# Fitting an antibody to the surface of a DUF503 protein

A surface that mixes charged and nonpolar side chains poses a chemical problem: a binder must cover the oily patches without stripping water from charges it cannot pair. Here that surface belongs to a DUF503 domain-containing protein from Thermotogota, and the binder is an antibody Fv.

Target sequence: MNIGVVNLRVRLFGVRSLKEKRGILRRLMNDLRKKYNISISEVGAHDSKNFFEIGIAMVNTDKAFIEKVFDAIIDYLELYPGMEVEEAEREVW

Starting design: VH: QVQLVQSGAEVKKPGASVKVSCKAFGYTFTSHAIHWVRQAPGQGLEWVGWINTFSGKTNYAQKFQGRVTMTRDTSISTAYMELSRLRSDDTAVYYCARLEHDELALDIWGQGTMVTVSS VL: DIQMTQSPSSVSASVGDRVTIACRASESVLADLNWYQQRPGKAPQLLIYAASSLQSGVPSRFSGSGSGTDFTLTINSLQPEDFATYYCQQALSSPSTFGGGTKLEIK

Structure prediction before any mutation:
Amino acid sequence: MNIGVVNLRVRLFGVRSLKEKRGILRRLMNDLRKKYNISISEVGAHDSKNFFEIGIAMVNTDKAFIEKVFDAIIDYLELYPGMEVEEAEREVW
Amino acid sequence: QVQLVQSGAEVKKPGASVKVSCKAFGYTFTSHAIHWVRQAPGQGLEWVGWINTFSGKTNYAQKFQGRVTMTRDTSISTAYMELSRLRSDDTAVYYCARLEHDELALDIWGQGTMVTVSS
Amino acid sequence: DIQMTQSPSSVSASVGDRVTIACRASESVLADLNWYQQRPGKAPQLLIYAASSLQSGVPSRFSGSGSGTDFTLTINSLQPEDFATYYCQQALSSPSTFGGGTKLEIK
């Protein structure tokens, strides 16, 4: 059994209130959870409209698969208009 | 009517460069990434890369890294793909396609641009 | 890179037939699998996304199934406009990769 975690700091552009950010983030986390079958929560920058921080966890029998899914999630965010991944810190064991 | 309109066919010699344009109509250009996909005559589809039209960030297939540059001009809703140091096996139709982010699928395609590389 | 293998590479069928096209990934792509139709001389068109979701405007005779590594496109009651080449695409991992295509011809 392998366990992976990744912490992501994401910059948001064009977000005008914390309420708008929280709506975007709630939808995003729900979509990522369903699409990639991962555990996900907001873990920082709760009071910033310009950033969010998310923590993601996954288990699998294949380390390479965990790494592939984390790369896919980062790409998903990088493709998302008005988002930019600033920091990504991962550990798989 | 949502569409992507590409520049016309190009004939190039080996070693030259080509720049293909892809103009978006009927939607907010910066709301969707653009993917580039090519198809050699009688062959299947090959992914070249994508550009985030909002940020300008790019991701290229390793095969094209160092020879391809994708850019965009948001003021005219146009994406570009430039391929340098052309060789005969770069002869293909080059498509731009819009990513529908919620689907992770290419829902609107340009008509294609034939690039022929010959002496 | 994830390799996508389609079978058969070609199939001959008659109007009204049911056709099944297979796509196999070299490693799991979850449900991030799309299907495209390409008519001769035309750009590809999206048929199915997320393995089984039908794109808007696509006739209900098209359906997709599968997850992980094994996927199927089914066309029920073929129509004349369905004679084309079909491609699967995995959208999980960079680089995104396409199957080799399945050419559907009139018998």

All structures and binding effects described here are computed predictions, not measurements. Numbering runs sequentially along each chain, without an antibody numbering scheme. Each mutant is built on and compared with the reference, the best design so far.

## 1. Heavy-chain S31 and H101

The heavy-chain mutations are S to G at position 31, which grazes target P81, and H to Q at position 101, which lies against target Y76, L79 and Y80 and hydrogen-bonds to the Y76 backbone. In this mutant, the predicted interaction is preserved, and the reference stands. Glutamine reproduces histidine's contacts and glycine remains peripheral, which probably explains the tolerance.

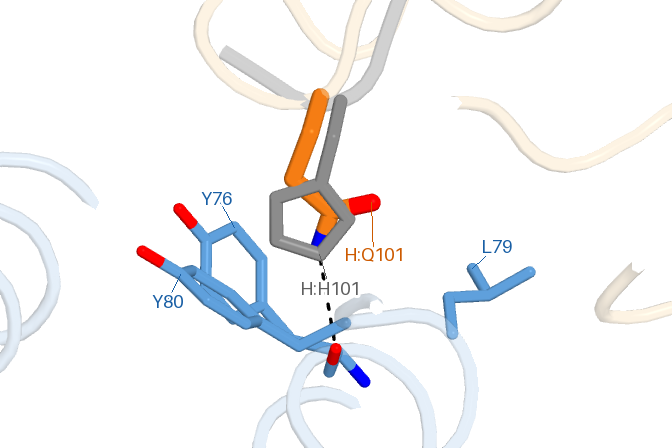
Heavy-chain H to Q at position 101, with the old side chain gray, the new one orange, and target Y76, L79 and Y80 blue. Throughout, dashed lines are the polar contacts of just the one model drawn; the text counts only contacts that most of the models share.

## 2. Heavy-chain H101, light-chain L92

Heavy-chain H to F at position 101 accompanies light-chain L to Q at position 92, where leucine contacts target Y36, K68 and A72. The predicted consequence for complex formation is a large loss. No reliable arrangement emerges, so the larger ring and the loss of a nonpolar side chain both remain possible causes.

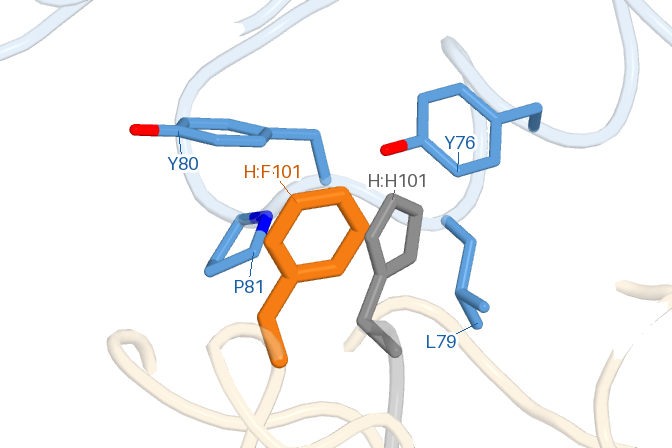
Heavy-chain H to F at position 101, beside target Y76, L79, Y80 and P81.

## 3. Heavy-chain A33 and K57

The heavy-chain mutations are A to Y at position 33, which just reaches target L79, and K to R at position 57, which forms a salt bridge with target E78. This mutant is predicted to bind far less strongly than the reference. Tyrosine might crowd the interface, but the model is too uncertain to show a cause.

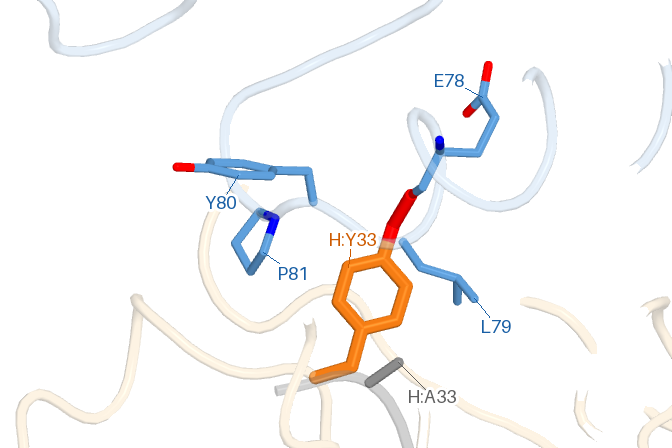
Heavy-chain A to Y at position 33, with target E78, L79, Y80 and P81.

## 4. Heavy-chain H32, S55 and H101

Heavy-chain H to Q at position 101 returns with H to Y at position 32, which brushes target P81, and S to N at position 55, which lacks a steady partner. The modelled hold is neither tighter nor looser, and nothing is carried forward. Q101 keeps histidine's contacts, while Y32 and N55 only skim target P81 and M83, respectively, apparently too lightly to matter.

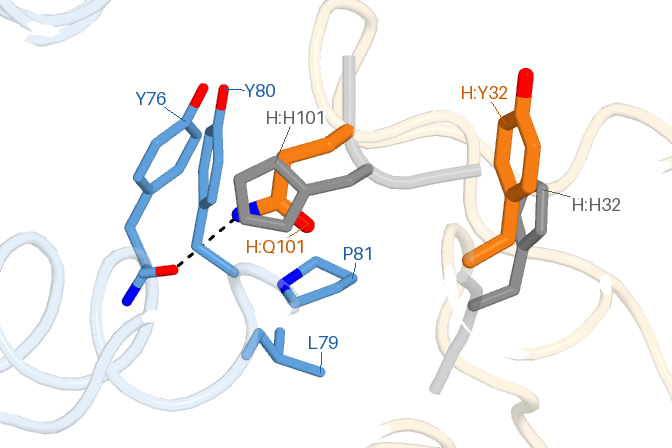
Heavy-chain H to Q at position 101 and H to Y at position 32, near target Y76, L79, Y80 and P81.

## 5. Heavy-chain H35, S55 and H101

Heavy-chain H to F at position 35, where histidine makes no lasting target contact, joins S to N at position 55 and H to Q at position 101. The predicted interaction is strengthened, and this mutant becomes the reference.

Heavy-chain F35 meets target L79 as Q101 leaves it, and heavy-chain N52 gains a hydrogen bond to the L79 backbone. Since the other two mutations appear in the neutral fourth mutant, nonpolar packing by F35 is the likeliest explanation, although it is not tested alone.

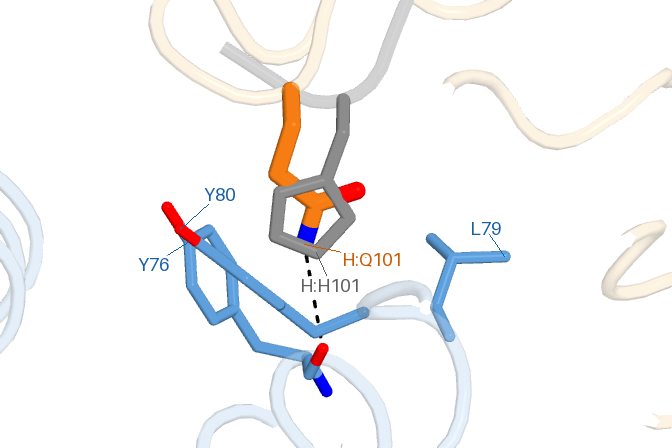
Heavy-chain H to Q at position 101, alongside target Y76, L79 and Y80.

## 6. Heavy-chain L99, light-chain E27 and S28

Heavy-chain L to M at position 99 alters a contact with target L79. Light-chain E to Q at position 27 and S to Y at position 28 alter, respectively, a salt bridge to target K68 and a contact with target F65. The computed result is a large loss in complex formation.

Y28 still meets F65, but M99 disengages and Q27 offers K68 only a hydrogen bond. Heavy-chain Q101 also leaves target Y76. Together, these losses may outweigh a new salt bridge between light-chain D32 and target K35.

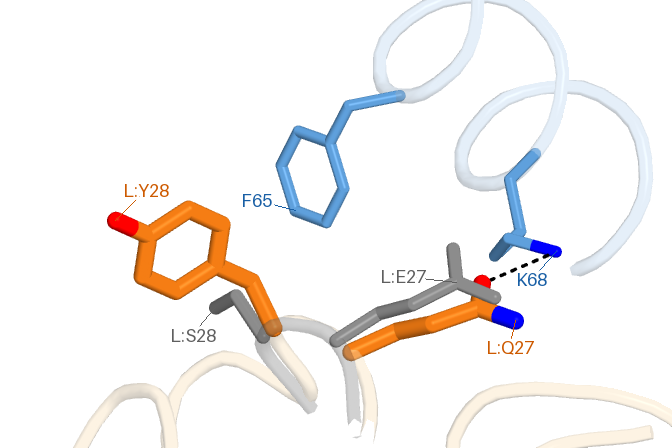
Light-chain S to Y at position 28 and E to Q at position 27, with target F65 and K68.

## 7. Heavy-chain W50, light-chain S94

Heavy-chain W to N at position 50 replaces a ring resting on target E78 and L79, and light-chain S to R at position 94 replaces a residue that scarcely reaches target D75. The mutant is expected to bind more strongly and becomes the reference.

R94 forms a salt bridge with D75, whereas N50 only grazes L79 and heavy-chain K57 loses its bridge to E78. Heavy-chain Q101 regains L79, and light-chain L92 gains contact with target A72. Both the new charge pair and the room left by tryptophan could contribute.

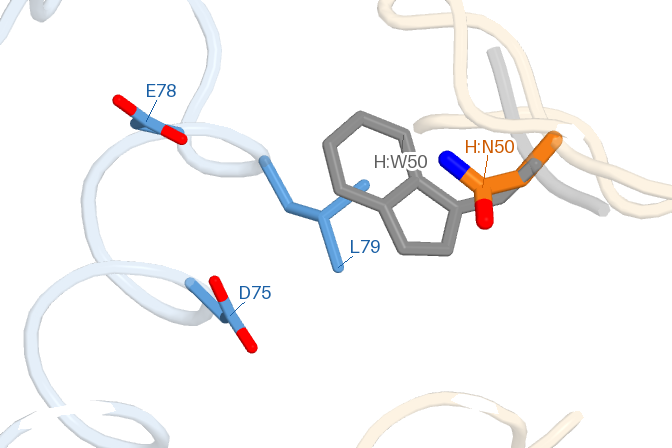
Heavy-chain W to N at position 50, near target D75, E78 and L79.

## 8. Heavy-chain F54, light-chain R94

Heavy-chain F to E at position 54 changes the residue covering target F13, P81 and G82, and light-chain R to Y at position 94 changes the partner of target D75. The predicted hold is far looser. E54 retains only P81, and Y94 lies against target D75 and L79 without a complementary charge. Losing nonpolar cover and an ion pair together plausibly accounts for this.

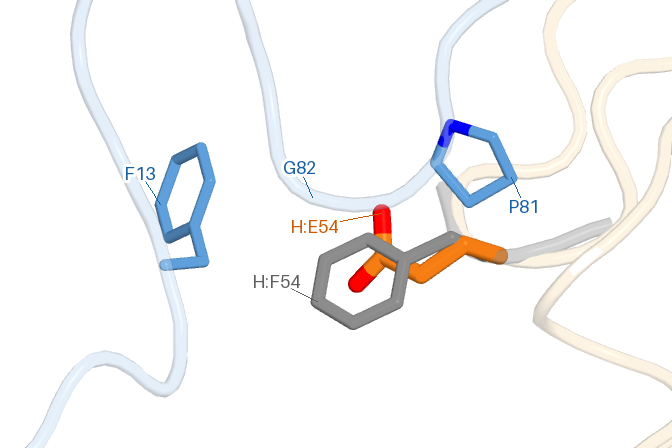
Heavy-chain F to E at position 54, beside target F13, P81 and G82.

## 9. Heavy-chain Q101, light-chain S28

Heavy-chain Q to L at position 101 is paired with light-chain S to L at position 28. Glutamine contacts target Y76, L79 and Y80, and serine target F65 and K68. The modelled interaction is preserved, leaving the reference unchanged.

L101 keeps the packing without the hydrogen bond to Y76, and light-chain L28 keeps only F65. The bond to Y76 thus seems dispensable, although a restored salt bridge from heavy-chain K57 to target E78 may compensate.

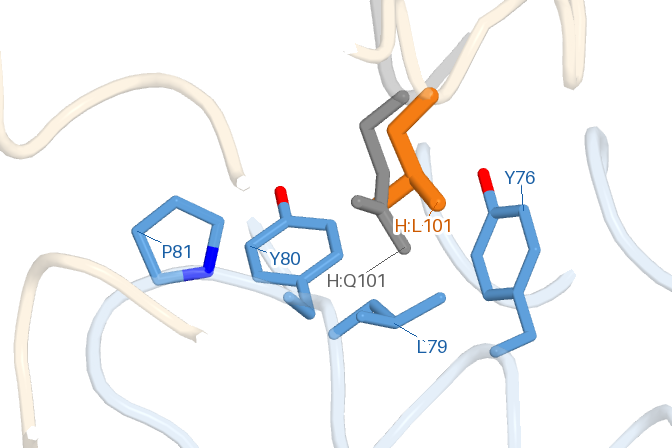
Heavy-chain Q to L at position 101, with target Y76, L79, Y80 and P81.

## 10. Heavy-chain Q101 and L104

The heavy-chain mutations are Q to Y at position 101 and L to T at position 104. Both original residues touch target Y76, and leucine also touches target K35. For complex formation, the prediction is a loss. Y101 shifts toward target P81 and bonds to the target L79 backbone, while T104 hydrogen-bonds to K35. Neither now covers Y76, suggesting that the new bonds cannot replace that packing.

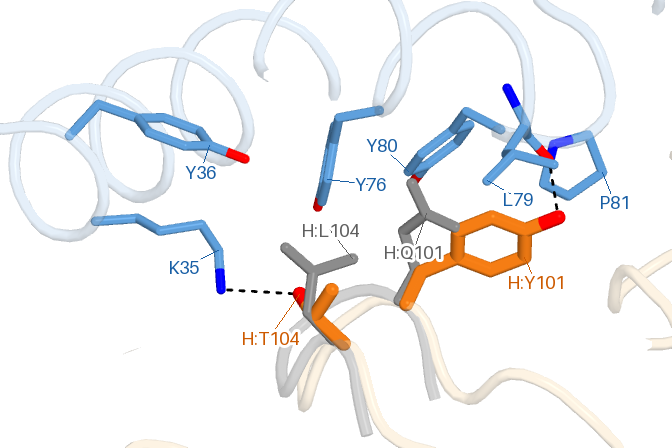
Heavy-chain Q to Y at position 101 and L to T at position 104, among target K35, Y36, Y76, L79, Y80 and P81.

## 11. Heavy-chain Q101, light-chain L30

Heavy-chain Q to Y at position 101 recurs with light-chain L to D at position 30, where leucine rests on target Y36 and F65. The mutant is predicted to bind much less strongly than the reference. Its placement is unresolved, but a carboxylate would probably suit those aromatic neighbours poorly, and the new tyrosine may add to the cost.

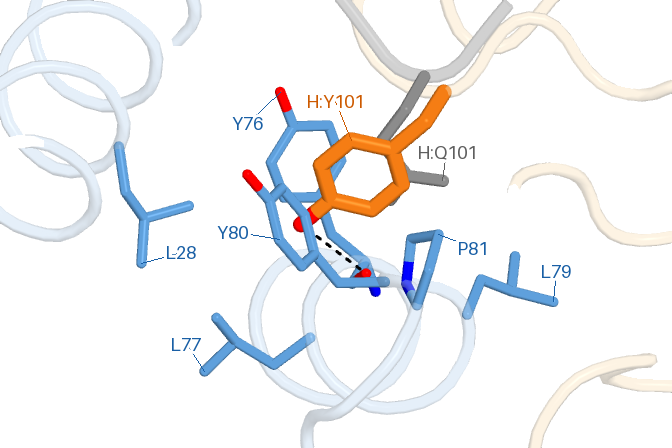
Heavy-chain Q to Y at position 101, near target L28, Y76, L77, L79, Y80 and P81.

## 12. Heavy-chain Q101, light-chain D32 and L92

Heavy-chain Q to F at position 101 joins light-chain D to Y at position 32 and L to Q at position 92. The aspartate touches target K35, and the leucine target Y36, K68 and A72. The computed hold is much looser. No dependable structure explains why, though the second mutant, which also carries F101 and Q92, fares similarly.

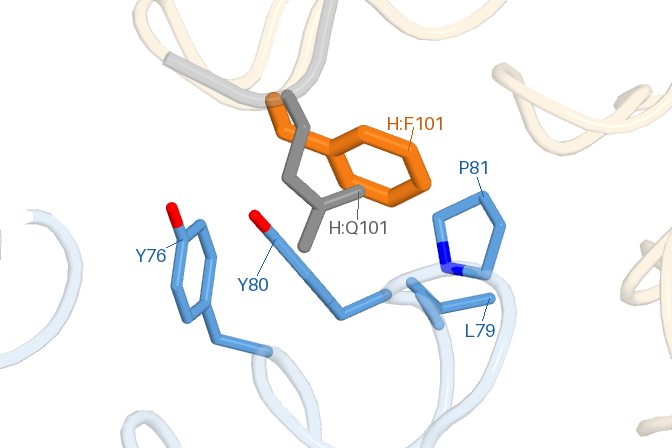
Heavy-chain Q to F at position 101, beside target Y76, L79, Y80 and P81.

## 13. Heavy-chain Q101, light-chain R94

Heavy-chain Q to F at position 101 and light-chain R to H at position 94 replace partners of target Y76 and D75, respectively. The predicted interaction is greatly weakened. F101, like tyrosine earlier, trades Y76 for target P81, and H94 touches D75 without a salt bridge. Either change could be responsible.

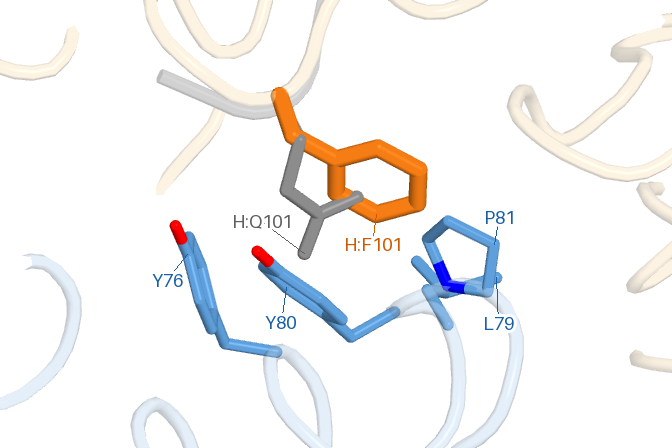
Heavy-chain Q to F at position 101, with target Y76, L79, Y80 and P81.

## 14. Heavy-chain E103, light-chain D32

Heavy-chain E to D at position 103 accompanies light-chain D to L at position 32. The original glutamate skims target K35, and the original aspartate lies against it. The predicted consequence is a gain in complex formation, making this mutant the reference.

D103 has no stable contact, while L32 spans target K35 and Y36. Leucine plausibly suits the lysine's hydrocarbon stem and the adjacent ring, though the two mutations are not tested separately.

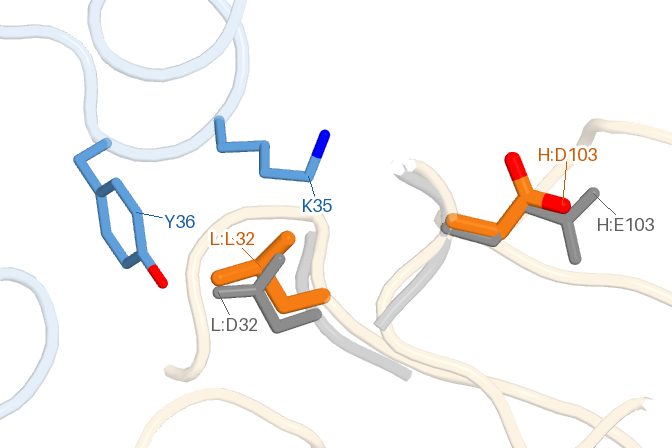
Light-chain D to L at position 32 and heavy-chain E to D at position 103, near target K35 and Y36.

## 15. Heavy-chain S31, light-chain L32 and L92

Heavy-chain S to G at position 31, beside target P81, joins light-chain L to F at position 32 and L to W at position 92. Between them, the leucines cover target K35, Y36, K68 and A72. The mutant is expected to bind less strongly than the reference.

The rings keep those contacts, and W92 adds target F65 and V69. However, light-chain S28 loses F65, light-chain L30 loses Y36, and heavy-chain F35 loses target L79, suggesting that the added bulk displaces other contacts.

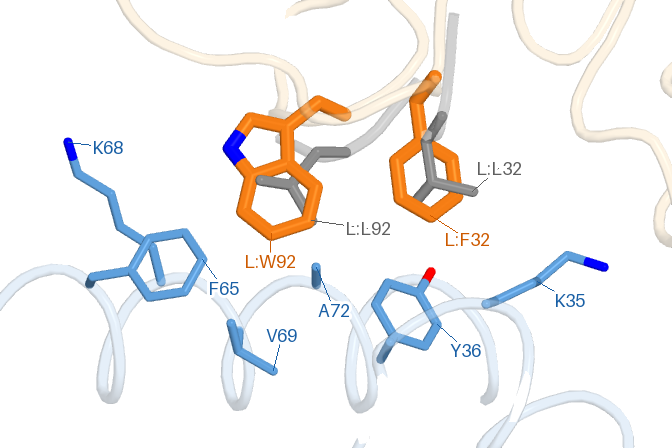
Light-chain L to W at position 92 and L to F at position 32, among target K35, Y36, F65, K68, V69 and A72.

## What the target asks of a binder

The fourteenth mutant is the best overall, with predicted binding far better than that of the starting design. It carries heavy-chain F35, N50, N55, Q101 and D103, and light-chain L32 and R94.

Final design: VH: QVQLVQSGAEVKKPGASVKVSCKAFGYTFTSHAIFWVRQAPGQGLEWVGNINTFNGKTNYAQKFQGRVTMTRDTSISTAYMELSRLRSDDTAVYYCARLEQDDLALDIWGQGTMVTVSS VL: DIQMTQSPSSVSASVGDRVTIACRASESVLALLNWYQQRPGKAPQLLIYAASSLQSGVPSRFSGSGSGTDFTLTINSLQPEDFATYYCQQALSRPSTFGGGTKLEIK

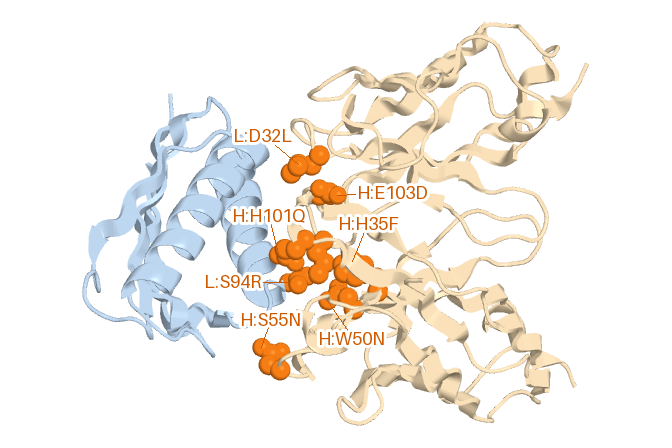
The final complex, with the target pale blue, the binder pale orange and side chains that differ from the start as orange spheres.

The predictions favor nonpolar cover across the site. Heavy-chain F35 meets target L79, F54 covers target F13, P81 and G82, and L104 lies on target K35 and Y76. Light-chain leucines 30, 32 and 92 gather around target Y36.

Complementary charges accompany this packing: light-chain R94 pairs with target D75, light-chain E27 with target K68, and heavy-chain K57 with target E78, whose backbone also bonds to heavy-chain N52. At heavy-chain position 101, the models accept histidine, glutamine or leucine, all of which stay against target Y76.

The predictions disfavor phenylalanine or tyrosine at that position, larger rings at light-chain positions 32 and 92, polar replacements for the nonpolar residues above, and removal of the charges facing target D75 and K68. Because every mutant combines mutations, each of these preferences remains an inference.